# Shaping a minibinder for a bacterial dTTP/UTP pyrophosphatase

The target is the dTTP/UTP pyrophosphatase of *Bradyrhizobium diazoefficiens*. The binding site comprises a short helix near its N terminus, the loops on either side, and a loop from much later in the chain.

Target sequence: MLGRPKFVLASGSPRRLSLLNQAGIEPDALRPADVDETPKRGELPRACANRLARAKADAALKSVQLDDELRGAFILSADTVVAVGRRILPKANLVDEAAQCLRLLSGRNHRVYTAICLVTPREAFRQRLVETRVRFKRLSEDDIQAYIGSGEWRGKAGGYAVQGIAGSFVVKMVGSYSNVVGLPLYETTTLLGGEGFPIRFGWLNATAV

Starting minibinder, 64 residues: MSFTIDFGKDDNGKVIFSYEFPESDKERILELINKYKKKFSGENVQFQAVYEARREWKREKAKQ

This is the structural model for those sequences.
């Protein structure tokens, strides 16, 4: 009897693991890949997200190939970029970076791009780029300073986490919430299913309440 | 009786992920976590180790 194919999440993001679990998918292994995530000079947001998701998938495949228990696994990587026009906003790690991001996003539309890359058991690469448009309310300096005090901005592209306090900044969203969090669930499950991964397997034990 | 192990935290240390285990399995689950911590390196060691230790522990329980 053949069991469920192995599935590897090539991400160190607890948020992405949480989203997969929400969809009834439990990876068999976590293999975050260390890649240089610095955007190239002049690189457009969509190109950056696609390049980084692919680079992470490439690196994770090499790691998986060295592990006999994971041979032939599906491997999923992702990369999320927050952009205003052609400008890529950084993953904020300093107060000044977060403040600058929030001032730029205040009262404006921006775009969140998450690229996903799936490596199939035959080691073929499948990529998707998912865009969600987000509009923020105007943020007073008091709003910005209070949000910075919360710490939720740390390490987040664009200086905010939509699943926390910054969810209250969102006036309108065109796309999916999961894409803004960091993994577009519709596109991810559709891609997995289309490549033969049994996406409904975990639904029999879905949590009731 | 049960106990909890935190393994997924945000940059502020807020717990996003934790797993609950029977107290009777405490020695075994801690042994597995230590095994996987030796296998991994870098800033994601706790995240990876607890996750994979629980996966192995679940497989062991399923065979009993």
């Amino acid at each position: 009897m053949l069991g469920r194919p192995k599935f590897v999440l090539a991400s160190g993001s607890p948020r992405r693991l949480s989203l997969l679990n929400q969809a009834g998918i439990e990876p068999d292994a976590l293999r975050p890949a260390d890649v240089d995530e610095t955007p190239k000079r002049g690189e457009l947001p969509r190109a950056c997200a696609n390049r980084l998701a692919r680079a992470k998938a490439d690196a994770a495949l090499k790691s998986v190939q060295l592990d006999d228990e994971l041979r032939g696994a599906f491997i999923l990587s992702a990369d999320t970029v927050v952009a205003v026009g052609r400008r890529i906003l950084p993953k904020a790690n300093l107060v000044d970076e977060a403040a600058q991001c929030l001032r730029l996003l205040s009262g404006r539309n921006h775009r969140v791009y998450t690229a996903i890359c799936l490596v199939t058991p035959r080691e073929a690469f499948r990529q998707r780029l998912v865009e969600t448009r987000v509009r923020f309310k105007r943020l007073s300096e008091d709003d910005i300073q209070a949000y910075i005090g919360s710490g939720e901005w740390r390490g987040k592209a664009g200086g905010y986490a939509v699943q926390g306090i910054a969810g209250s900044f969102v006036v309108k969203m065109v796309g999916s919430y999961s894409n803004v969090v960091g993994l577009p669930l519709y596109e991810t499950t559709t891609l997995l299913g289309g490549e033969g991964f049994p996406i409904r397997f975990g639904w029999l034990n879905a949590t009731a309440v | 009786m049960s106990f909890t192990i935190d393994f997924g935290k945000d940059d502020n240390g807020k717990v996003i992920f934790s797993y609950e285990f029977p107290e009777s399995d405490k020695e075994r689950i801690l042994e597995l976590i230590n095994k996987y911590k030796k296998k991994f390196s870098g800033e994601n060691v706790q995240f990876q180790a607890v996750y994979e230790a629980r996966r192995e522990w679940k497989r062991e329980k399923a065979k009993q």

Every structure and effect described here is computed; none comes from a binding experiment.

## The second helix and its approach

Gln48, in the binder's second helix, hydrogen-bonds to the backbone of target Leu30 and rests against Leu30 and Pro32. What happens if we change Gln48 to Lys?

The variant is predicted to bind far worse. Lysine touches target Gly12 and Pro32 but leaves Leu30, and several other contacts shift. The lost backbone bond probably helps position the helix.

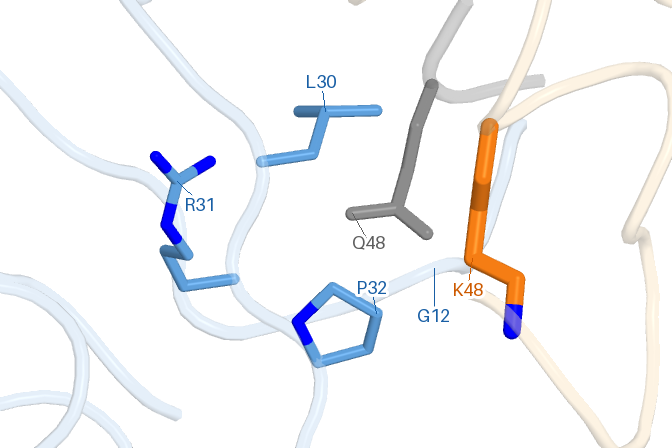
Gln48 to Lys near target Gly12, Leu30 and Pro32, with the old side chain gray, the new one orange and target residues blue. Throughout, dashed lines are the polar contacts of just the one model drawn; the text goes by what most predictions agree on, which may be fewer bonds.

What if we instead change Gln48 to Ile, together with Gly8 to Met, at a first-strand position that only grazes target Pro14?

The modelled interface deteriorates sharply, and the binder cannot be placed reliably. Isoleucine's side chain cannot supply glutamine's hydrogen bond, though the added bulk of methionine may share the blame.

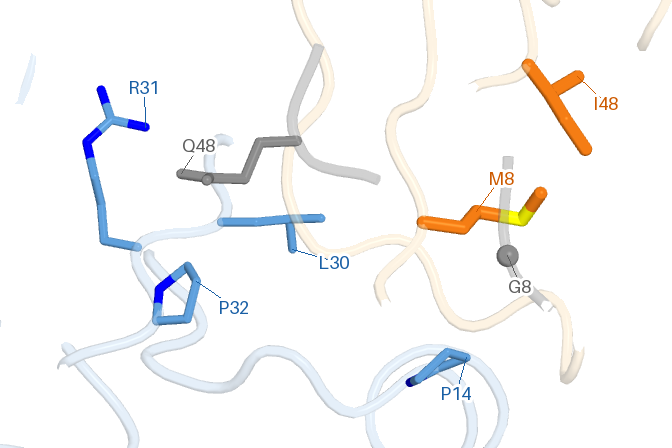
Gln48 to Ile and Gly8 to Met, superimposed on the earlier design's pose, near target Pro14, Leu30 and Pro32.

Binder Glu52 touches target Ala29, bonds to the Leu30 backbone and forms a salt bridge with Arg31. What does removing its charge, with Glu52 to Gln, do?

Predicted affinity is about the same, and we keep the starting design. Glutamine preserves the Ala29 and Leu30 contacts, suggesting that the salt bridge adds little.

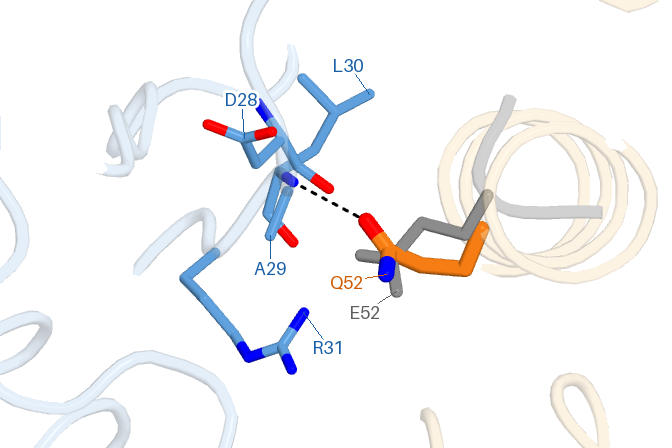
Glu52 to Gln beside target Ala29, Leu30 and Arg31.

Lys39, in the binder's first helix, pairs with target Asp67 but also lies near the positive Arg31. How does Lys39 to Arg fare?

This substitution is computed to be unfavorable. Although the charge is unchanged, arginine finds no lasting contact with the target, perhaps because its broader tip fits poorly beside Arg31.

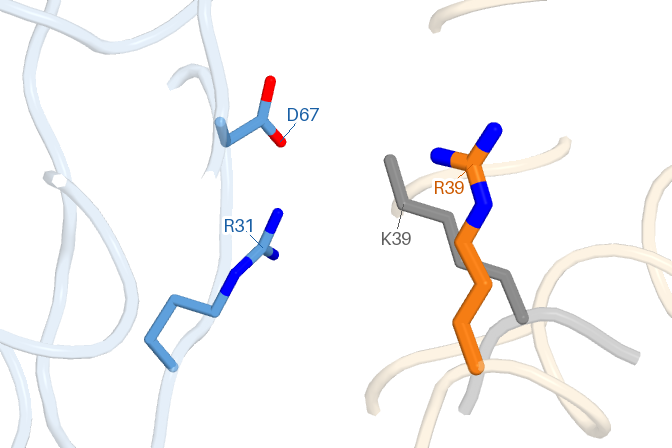
Lys39 to Arg with target Arg31 and Asp67.

## The strand facing the target helix

Phe17, on the binder's second strand, lies against target Pro14, Leu17 and Ser18. What do you expect from Phe17 to Ile?

The substitution is expected to enhance affinity, and this variant becomes the best design so far. Isoleucine touches the same residues, while binder Asp10 and Ile16 now reach target Arg15, and binder Arg55 bonds to the backbone of target Pro27. A smaller side chain may let the surrounding interface settle.

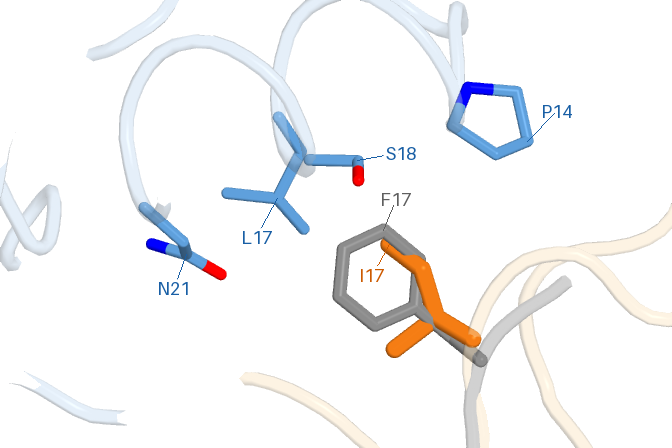
Phe17 to Ile against target Pro14, Leu17 and Ser18.

## The second helix and the binder's loops

Binder Asn44 touches target Pro32, while binder Arg55 forms salt bridges with target Glu26 and Asp28, close to the positive Arg4. Suppose we make both nonpolar, with Asn44 to Leu and Arg55 to Met?

The pair is predicted to bind worse. Leucine still meets Pro32, but methionine merely leans on Glu26, without the salt bridges or the Pro27 bond. Those losses are a plausible cause, although neither substitution is tested alone.

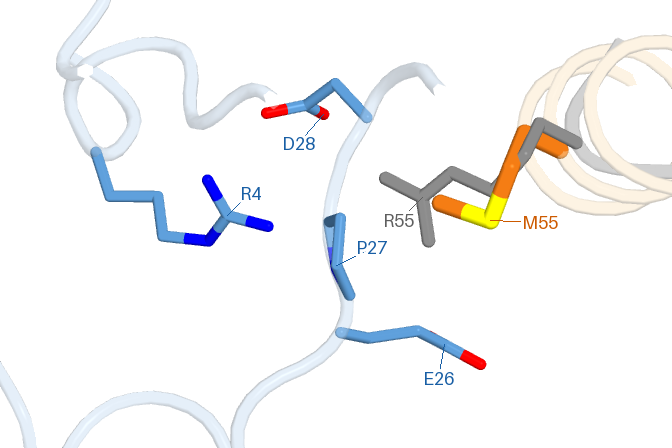
Arg55 to Met among target Arg4, Glu26, Pro27 and Asp28.

Binder Tyr51 nestles against target Leu17, Pro27 and Leu30 and hydrogen-bonds to the Pro27 backbone. What follows from Tyr51 to Gly?

This is expected to reduce affinity greatly, and no dependable bound arrangement emerges. Glycine offers neither ring nor hydroxyl, and its flexibility may also loosen the helix.

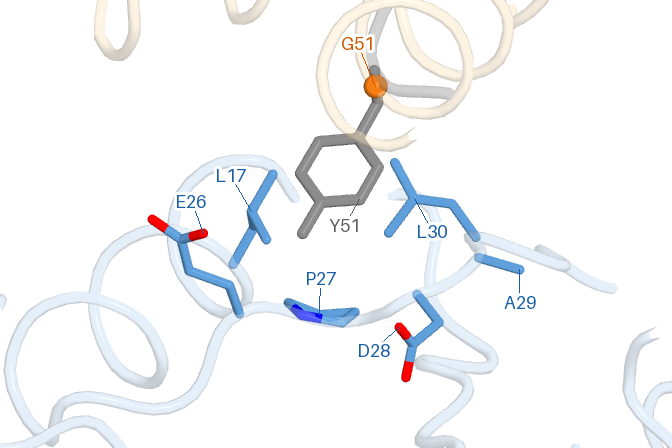
Tyr51 to Gly near target Leu17, Pro27 and Leu30.

In the binder's loops, Asn12 touches target Gly151 and bonds to its backbone, and Asn44 still rests on target Pro32. How do Asn12 to Ser and Asn44 to His work together?

The modelled interface improves, and both substitutions are carried forward. Serine contacts target Glu152, histidine reaches Gly12 as well as Pro32, and binder Asp10 gains a salt bridge with target Lys156. These gains apparently outweigh the lost hydrogen bond, but we cannot divide the credit.

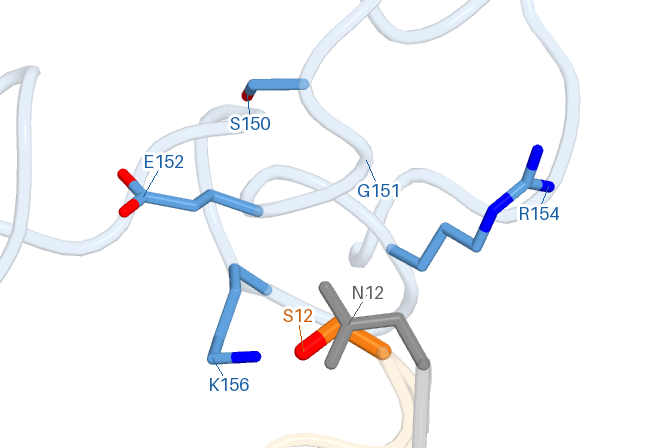
Asn12 to Ser beside target Gly151, Glu152 and Lys156.

Binder Phe47 covers target Gly12, Ser13, Pro14, Leu17 and Leu30, while binder Glu52 now contacts target Ala29 and Arg31. What comes of combining Phe47 to Trp with Glu52 to Gln?

Computed binding is essentially unchanged, so the pair is not kept. Tryptophan covers the same patch, adds Pro32 and bonds to the target's Ser11 backbone; glutamine retains only Ala29. Binder His44 trades target Gly12 for a bond to Asp34, and binder Gln48 loses its packing against Leu30, so gains and losses may cancel.

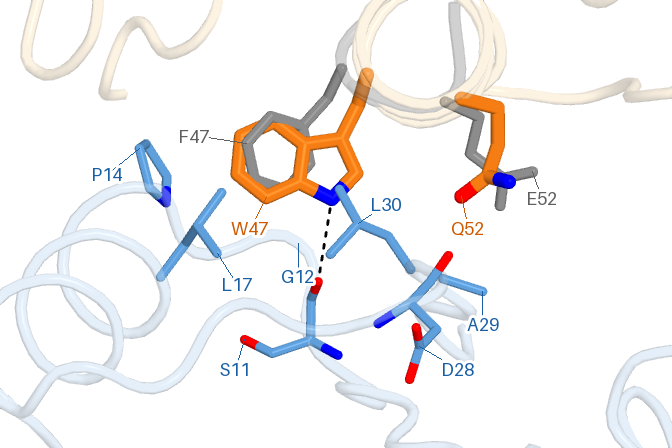
Phe47 to Trp and Glu52 to Gln with target Ser11, Pro14, Leu17, Ala29 and Leu30.

## Across the strands and the helical face

Binder Ile17 sits against target Pro14, Leu17 and Ser18, and binder Glu52 still meets Ala29 and Arg31. What if Ile17 to Ala accompanies Glu52 to Gln?

The combination is computed to be favorable and becomes the best design so far. Alanine only brushes Pro14, glutamine bonds to the backbone of target Asp28, and binder Lys39 leaves target Arg31 and Asp67. Since Glu52 to Gln made little difference earlier, extra room at binder position 17 is a tempting explanation, but the new backbone bond may also contribute.

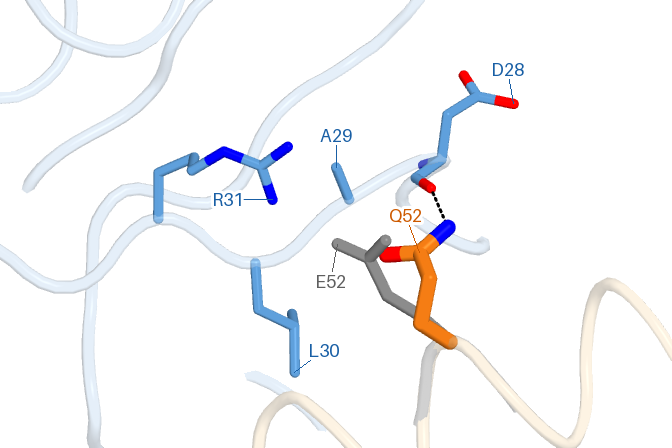
Glu52 to Gln alongside target Asp28, Ala29 and Arg31.

Binder Ile16 touches target Pro14 and Arg15, whereas binder Ser41 has no consistent partner on the target. Where do Ile16 to Val and Ser41 to Lys take us?

Expected affinity hardly moves, and neither substitution is retained. Valine keeps only Pro14, lysine stays unengaged, and binder Asp10 loses its salt bridge to Arg15, while binder Lys39 returns to Arg31 and Asp67. The Arg15 contacts seem dispensable in this setting.

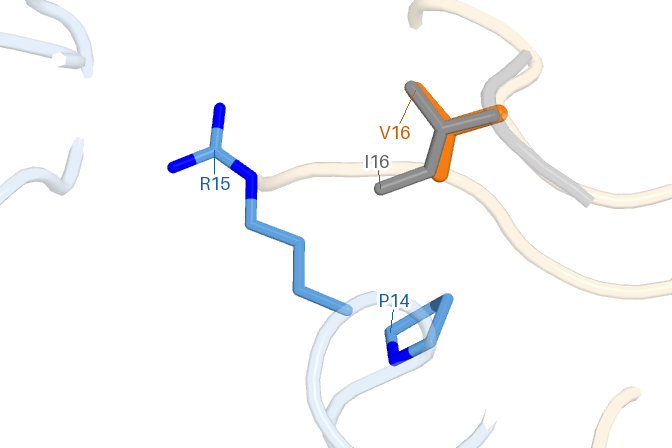
Ile16 to Val next to target Pro14 and Arg15.

Binder Lys9 skims target Pro14, and binder Tyr51 still spans target Leu17, Pro27 and Leu30. What is the effect of Lys9 to Arg with Tyr51 to His?

The modelled interface deteriorates. Arginine remains peripheral, and histidine keeps the Pro27 backbone bond but no longer reaches Leu17. Together with the glycine variant, this suggests that tyrosine's packing matters beyond its hydrogen bond, though an effect of Arg9 cannot be excluded.

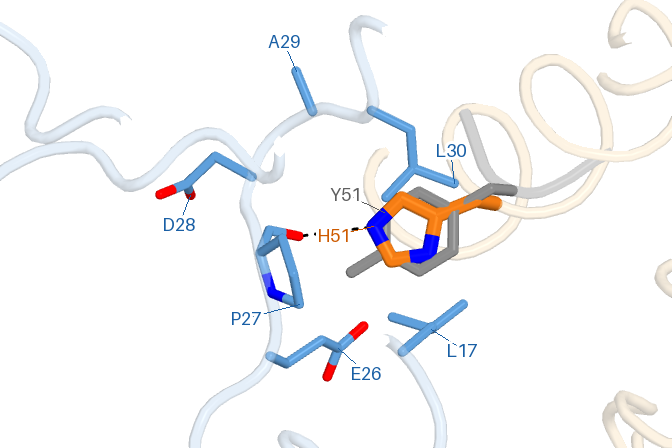
Tyr51 to His near target Leu17, Pro27 and Leu30.

Return to binder Phe47, over target Gly12, Ser13, Pro14, Leu17 and Leu30. How does the target respond to Phe47 to Met?

The substitution is expected to reduce affinity. Methionine keeps most of the patch but misses Ser13, and binder Asp10 loses its salt bridges to target Arg15 and Lys156. A broad, rigid ring probably suits this surface better than a flexible chain, consistent with the tolerated tryptophan variant.

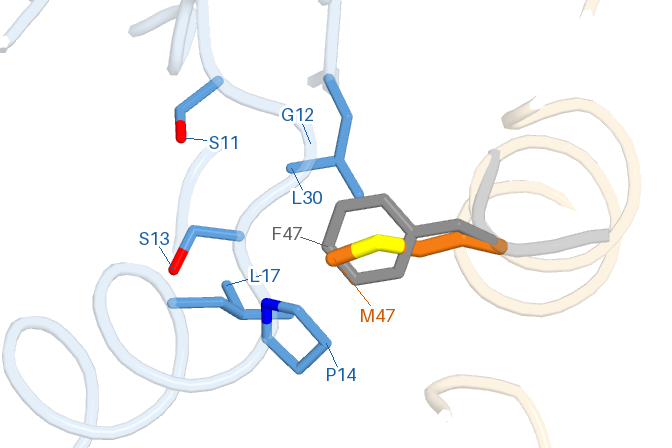
Phe47 to Met over target Gly12, Ser13, Pro14, Leu17 and Leu30.

Binder Ala17 makes only glancing contact with target Pro14. What would Ala17 to Trp do?

It is computed to be strongly unfavorable. Yet tryptophan bonds to the Pro14 backbone and touches target Pro14, Leu17, Ser18 and Asn21, so the contacts alone do not explain the result. Bulk here may keep the rest of the binder from seating well, which fits the earlier gains with smaller residues.

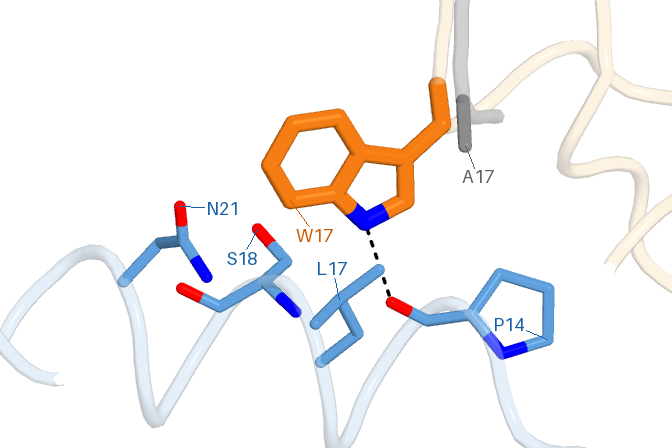
Ala17 to Trp against target Pro14, Leu17, Ser18 and Asn21.

## The acidic edge

Binder Arg55 pairs with target Glu26 and Asp28 and now bonds to the Pro27 and Asp28 backbones; binder Lys58 also pairs with Glu26. What happens with Arg55 to Gln and Lys58 to Leu?

This variant is predicted to bind worse. Both new side chains scarcely reach the target, and binder Gln52 moves its backbone bond from target Asp28 to Leu30. As with the variant carrying Met55, the acidic edge probably misses its positive partner, though the separate effects remain unknown.

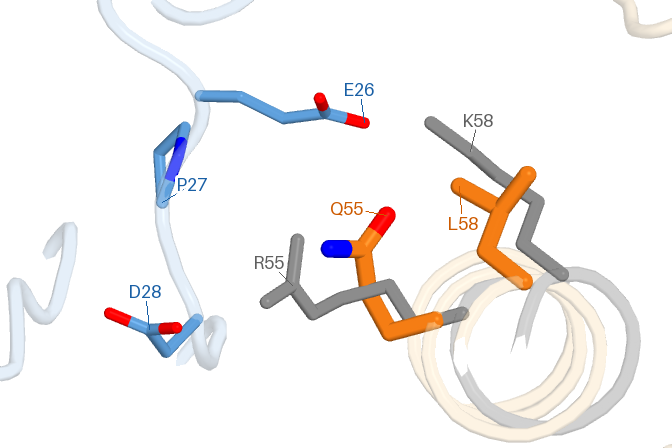
Arg55 to Gln and Lys58 to Leu beside target Glu26, Pro27 and Asp28.

## The whole interface

The best design overall differs from the start by Asn12 to Ser, Phe17 to Ala, Asn44 to His and Glu52 to Gln. It is predicted to bind far better than the starting design, with a confidently modelled interface.

Final sequence: MSFTIDFGKDDSGKVIASYEFPESDKERILELINKYKKKFSGEHVQFQAVYQARREWKREKAKQ

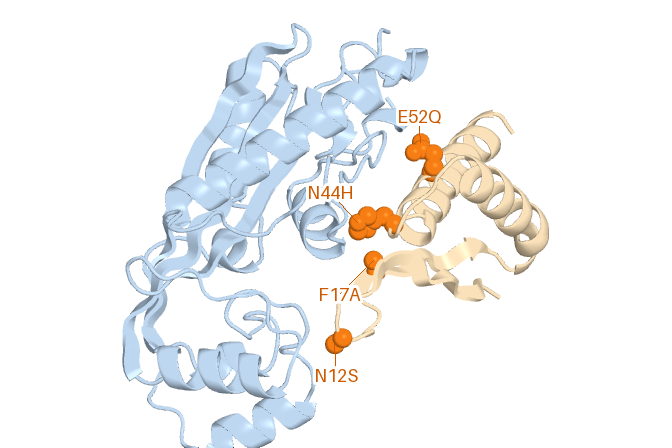
The final complex, with the target pale blue, the binder pale orange and the side chains that differ from the start as orange spheres.

So what does this target want from a binder? The predictions favor an interface carried by the binder's second helix: an aromatic ring at 47 over the patch around target Pro14, glutamine at 48 to bond to the Leu30 backbone, and tyrosine at 51 to reach both Leu17 and the Pro27 backbone. On the evidence of paired substitutions, they also favor positive side chains at 55 and perhaps 58, facing the target's acidic edge.

Around that core, they favor a small residue at binder position 17, along with Ser12, His44 and Gln52, whose individual benefits are unproven. They argue against a bulky ring at 17, arginine at 39, lysine at 48, smaller side chains at 47 or 51, and removing the positive charge opposite target Glu26 and Asp28.